The starting design was a 93-residue helical minibinder against a bacterial methylase involved in ubiquinone/menaquinone biosynthesis.

Target sequence: MTDGNPDSTATAHSAHPQDEVAPEYDDTAIRFLEALWGEGFLSPGGPDEVRRVVADLDFSGKRVLDLGCGSGGITLFLAREYELAEIVGFDVEQPVVDLATERAAQQGLADRARFVRGAPGPLPFPAESFDIVFSKDALVHVADKEALFADIHRVLRPAGLFAASDWLTSHDGEPSEAMRVYLEAEGLSFGMASASRYEGAMKQAGFVNVRTVNRNAWYRGVAQLELERLKGPLYQPVAEAVGSDYVDKNITTWSAMQVVLDSGEHCPTHVFGMKP

Starting binder: GRDSRDSRDDEEQVQEFLGELLHRGRILLEFLRENGQTEAYERIQPLYDQAAALQETDAPQVIKNFVEIGKVFLELVPDPALRAAARDRSYRS

A model of the two together, with the target as the first chain:
């Protein structure tokens, strides 16, 4: 999975038009099965990658914003894992904010974790509200990186830190033919940007110590191992269960992803900066 | 690695995969119960239980059961927020 966001990519198919084992066009069930297969096949990192993103941060007594929090999984993980004073999760989708709020209460974390819904655009927080702004896999959806980072800078206190993981591309030009093939195969329409675009926008906003860490080499290796497992020992039992046409389609899609991972064009990246 | 492996290594990798499915399926069932998705829970639990019973003897049927679990989940849990939360459950301790 190239995007850790909600599975809104699932397309409704007729629940029962098929007469044979796993027709080749039931993308909804396969996408759910891919989500069940695990970390390396569908999305990078999980908790270990989050720990890597935040490894150099000191959360003790800090106020934290989780920008693009979704239904609160990472937000609540951070609140549980670290001795922060408060974490605020922000998202534009009311249903995910409501669910995150319920989950905080269920986990006994409502005193430290709050969730706020807001419209796209300027963040609904005063200047200098947070010591840390964290984000994972959410900023890829914001086309105006310059306005975004100006606003993140605004809500950070002096000496505040920004740390994120996001889906980047190696350049800001036209996507390669391989990238277009991959994105079409996945049904993705990301407007990804380069590390240079992110760093430039952050420097323009006033961040210092701006740096990116390209995670392509790690993700590329994990994805290749999962592809080899599917082409090898898993092929027969999976093909028997869902049909060889369906497995072959998935191998084609993951192979297309491997091409752009191998070229470096598709690159999950950690992004950091400090407000002086 | 090389292509050539004894069948025990391959079977071990298949069993690891089935174990991954069963682990995620158990977490999905806990999620459904915790979020009041009673109909989905009741439809999925027997599919999960059957898959768990077949883990050592019928890998294709385990996988078929998880495809069916996915179909039932998507049919009975249309709310995008709940779907997103189910995918995000790896962060739950």

The binder's first and third helices lay across a largely hydrophobic target surface formed by Phe32, Leu36, Trp37 and the stretch from Pro233 to Val242. Its fourth helix passed target Val96 and Leu99 and set Tyr91 among target Pro47, Ile74 and Phe77. All structures and effects on binding described here came from computational prediction, not from laboratory measurement.

The first trial changed binder Gln13 to Ile and Phe66 to Tyr, which had touched target Pro233 and Leu36, respectively. Predicted affinity increased, and this design became the baseline, the best so far and the parent of the next trial. Ile13 added target Arg229 and Leu234, while Tyr66 added Leu33. Broader nonpolar packing probably helped, although neither change was tested alone.

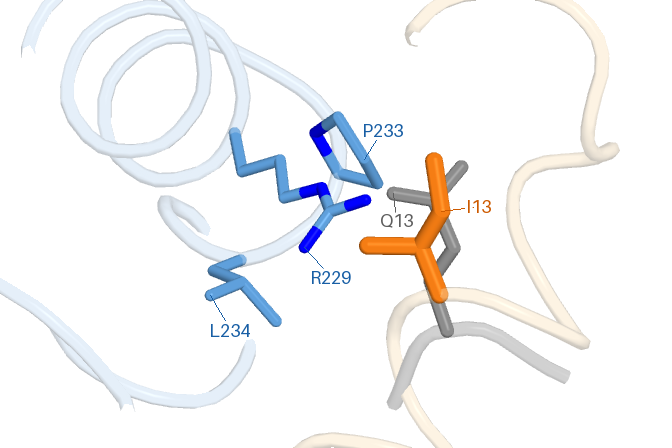
Gln13 to Ile, with the old side chain gray, the new one orange, and target Arg229, Pro233 and Leu234 blue. Here and below, any dashes link polar atoms that lie close in one sampled model; the text goes by what most predictions agree on, which may be fewer bonds.

The second trial combined Phe17 to Tyr with Ser90 to Lys. The phenylalanine had rested on target Trp37, Phe41, Leu234 and Val238, whereas the serine only grazed Glu39 and Pro47. The modelled interface improved, and both changes were kept. Tyr17 retained those partners except Trp37, and Lys90 met target Gly46 and formed a salt bridge with Glu39, a plausible source of the gain.

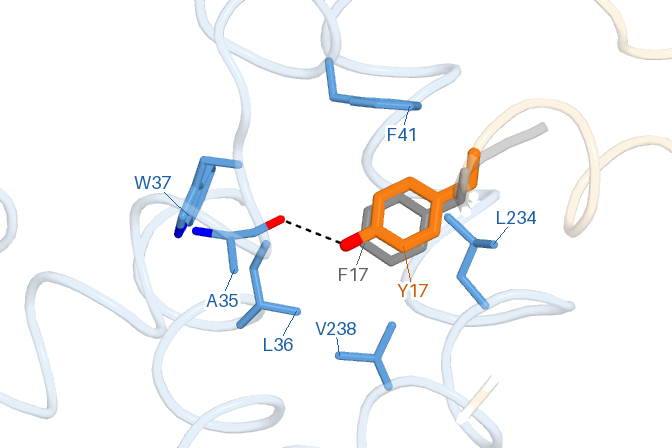
Phe17 to Tyr, with target Trp37, Phe41, Leu234 and Val238.

Next came Glu34 to Arg and Pro60 to Arg. The glutamate had brushed target Gln106, and the proline lay against Pro237 and Glu240. This variant was predicted to bind far more weakly. Arg34 leaned on target Gln106, Arg60 lost Pro237, and the binder shifted. Removing a compact, rigid ring may have unseated the third helix, but either change could have been responsible.

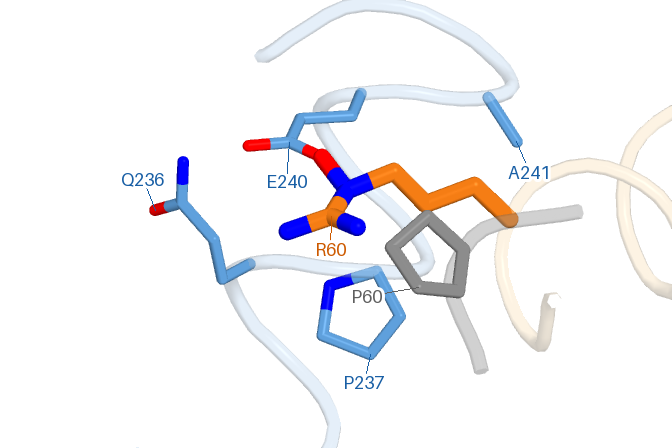
Pro60 to Arg, with target Pro237, Glu240 and Ala241.

The fourth trial changed Arg24 to Gln and Tyr91 to Val. The arginine had skimmed the target around Trp37; the tyrosine contacted Gly46, Pro47, Val50, Gly73, Ile74 and Phe77, with a backbone hydrogen bond to Arg80. The pair was predicted to be damaging. In an altered pose, Gln24 had no lasting partner and Val91 scarcely reached target Gly46 and Pro47. Valine was probably too short to replace the aromatic ring.

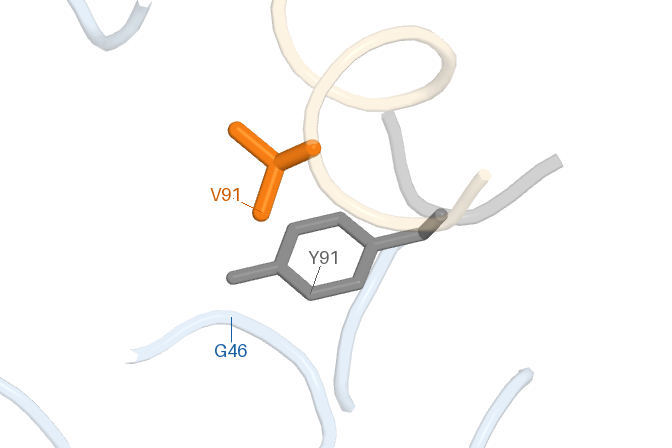
Tyr91 to Val near target Gly46, with the old binder superimposed on the new pose.

Leu82 to Ala and Arg87 to Gln followed, replacing a leucine seated on target Leu99 and an arginine loosely adjoining Asp19 and Glu39. Predicted affinity decreased. Ala82 made no consistent contact, Gln87 grazed target Ala35, and as the binder moved, its Ala85 left target Leu99 and Arg103. The leucine may have helped position the fourth helix.

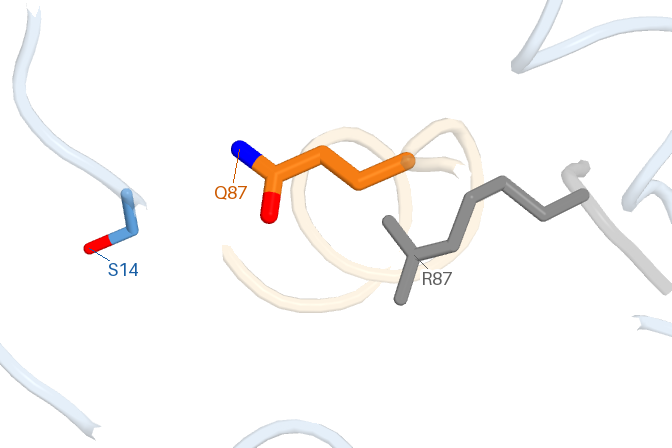
Arg87 to Gln near target Ser14, with the old binder superimposed on the new pose.

The sixth trial changed only Ile13 to Met, where isoleucine had spanned target Arg229, Pro233 and Leu234. The result was inferior by the score. Methionine kept the first two contacts but, like the original glutamine, missed Leu234, suggesting that a branched side chain fitted better than a long, flexible one.

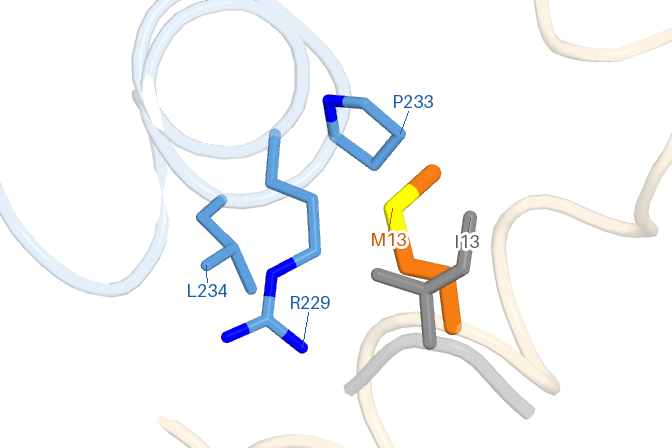
Ile13 to Met, with target Arg229, Pro233 and Leu234.

Val14 to Ala was then paired with Ala84 to Ile. The valine had sat on target Pro233, and the alanine lightly touched Ser71. The modelled interface deteriorated sharply. Only marginal contacts replaced these, Ala14 with target Leu234 and Ile84 with Ser71 and Val96, and binder Ile13 lost target Leu234. Lost packing in one helix, added bulk in the other, or both could explain this.

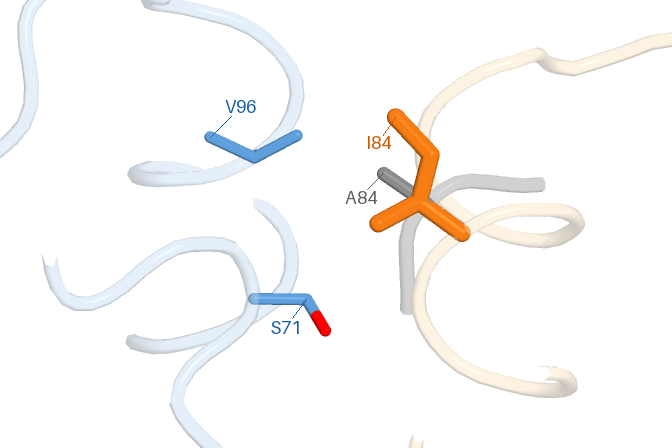
Ala84 to Ile, with target Ser71 and Val96.

The eighth trial changed Ser4 to Phe at a position with no stable target partner. The design was predicted to bind more weakly. Phe4 reached target Leu225, while the binder's hydrogen bonds to target Ser71 rearranged. These contacts offered no clear explanation.

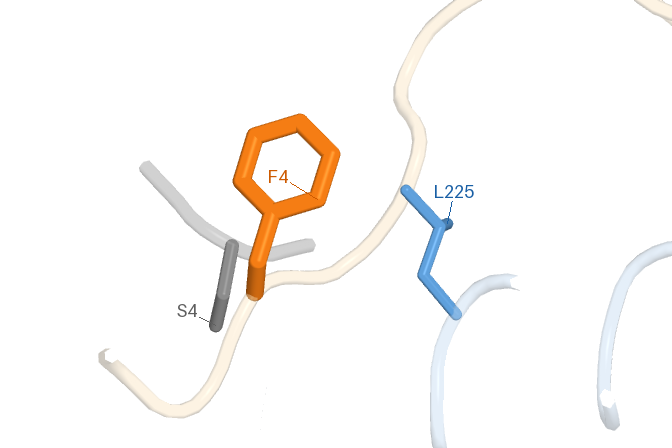
Ser4 to Phe, with target Leu225.

In the ninth trial, Arg83 to Gly removed a side chain that only just reached target Val21. Predicted affinity decreased. Gly83 held no contact, and the binder shifted, its Ala81 leaving target Ser71 and Val96. Glycine favors helices poorly and may have loosened the fourth helix.

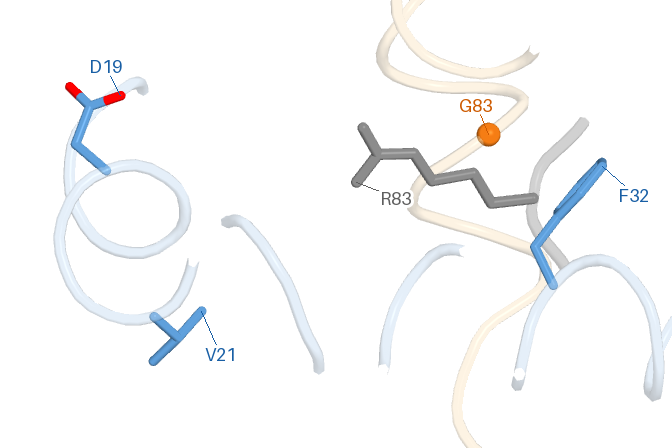
Arg83 to Gly, with target Asp19, Val21 and Phe32.

Glu34 to Phe revisited the residue bordering target Gln106. This change was predicted to be damaging. The ring settled against Gln106, but the pose moved and the fourth helix lost contacts with target Ser71, Val96 and Arg103. As with arginine earlier, closer packing here may have come at that helix's expense.

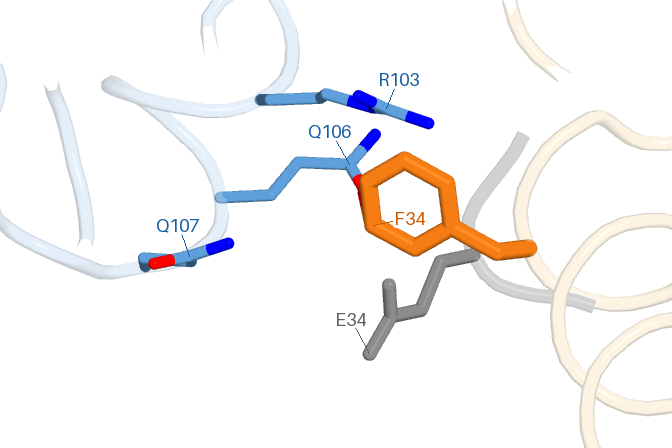
Glu34 to Phe, with target Arg103, Gln106 and Gln107.

The eleventh trial changed Leu21 to Tyr and Arg92 to Val. In the baseline, the leucine had no persistent contact, while the arginine touched target Gln107 and lay near the similarly charged Arg80. Predicted affinity was essentially unchanged, and neither change was kept. Tyr21 remained unengaged, and Val92 brushed target Arg103 and Gln107. Relief of repulsion may have offset the lost packing.

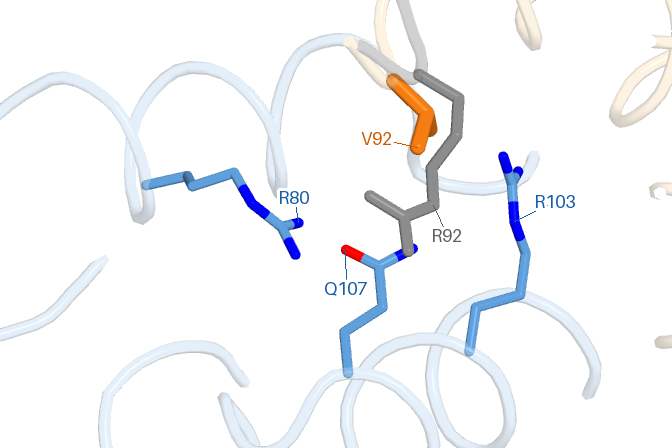
Arg92 to Val, with target Arg80, Arg103 and Gln107.

Lys90 to Leu replaced the residue that paired with target Glu39 and touched Gly46. The modelled interface deteriorated. Leu90 found target Leu36 in a displaced pose, but this hydrophobic contact apparently could not compensate for the salt bridge, supporting a role for lysine in the second trial's gain.

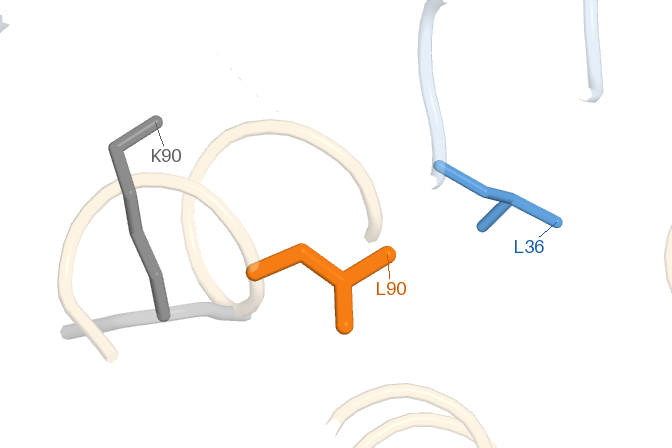
Lys90 to Leu near target Leu36, with the old binder superimposed on the new pose.

The thirteenth trial changed Ala85 to Glu, where alanine had rested against target Leu99 and Arg103. This design was predicted to bind more tightly and became the baseline. Glu85 formed a salt bridge with target Arg103 and a hydrogen bond with Gln107. The binder resettled, its Ala81 giving up target Ser71, Pro95 and Val96, so the new polar interactions seemingly outweighed those losses.

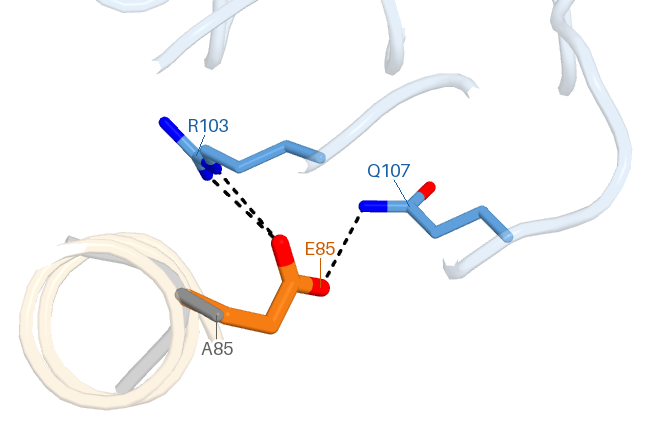
Ala85 to Glu near target Arg103 and Gln107, with the old binder superimposed on the new pose.

Arg87 to Leu came next. The arginine now hydrogen-bonded to target Ser71 and the Glu20 backbone, but stood close to the target's positive Arg103. The change was predicted to be tolerated, with no clear gain, and was not retained. Leu87 lay against target Phe32 and Ala35; nonpolar packing and reduced repulsion probably balanced the missing hydrogen bonds.

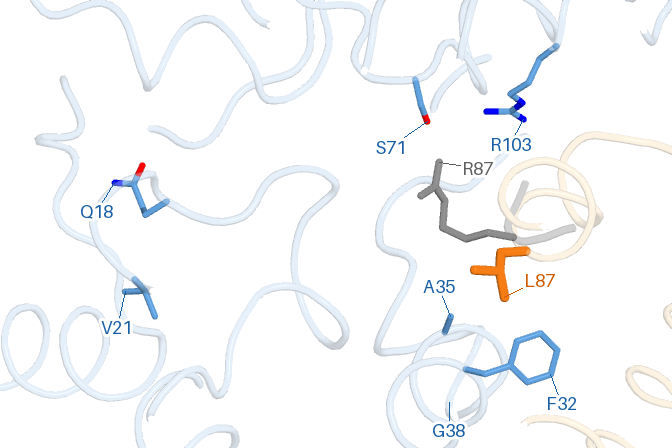
Arg87 to Leu, with target Phe32, Ala35, Ser71 and Arg103.

The fifteenth trial combined Asp10 to Tyr with Pro60 to Ser. The aspartate had touched target Pro233, and the proline Pro237 and Glu240. The variant was far inferior by the score. Both positions kept their partners, and Tyr10 added target Gly232, but the pose shifted, separating binder Ile13 from target Leu234 and binder Tyr17 from target Val238. Both replacements of Pro60 thus accompanied large losses, hinting that its rigidity mattered, although neither was isolated.

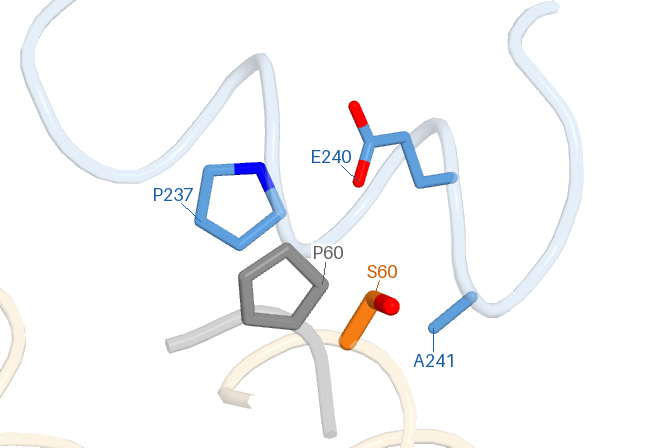
Pro60 to Ser, with target Pro237, Glu240 and Ala241.

The best design overall came from the thirteenth trial and carried Gln13 to Ile, Phe17 to Tyr, Phe66 to Tyr, Ala85 to Glu and Ser90 to Lys. It was predicted to bind far more tightly than the starting design, through a confidently modelled interface.

Final binder: GRDSRDSRDDEEIVQEYLGELLHRGRILLEFLRENGQTEAYERIQPLYDQAAALQETDAPQVIKNYVEIGKVFLELVPDPALRAEARDRKYRS

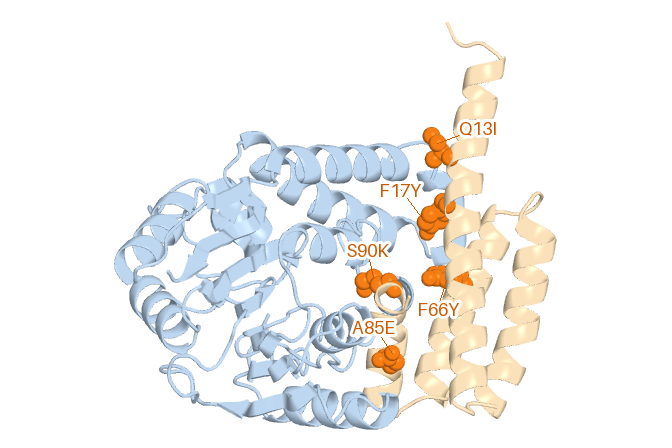
The final complex, with the target pale blue, the binder pale orange, and side chains differing from the start as orange spheres.

Taken together, the predictions favored hydrophobic packing by the binder's first and third helices. This meant a branched nonpolar residue at position 13 against target Pro233 and Leu234, and aromatic rings at 17 and 66 around target Trp37, to which Tyr66 also hydrogen-bonded in the final model. Along the fourth helix they favored complementary charges: an acid at 85 for target Arg103 and a base at 90 for target Glu39.

On the less certain evidence of paired changes, the predictions also favored keeping a large aromatic at binder position 91, proline at 60, and nonpolar side chains larger than alanine at 14 and 82. They disfavored glycine at 83 within the fourth helix, phenylalanine at the peripheral positions 4 and 34, and exchanging the salt bridge at 90 for a hydrophobic contact.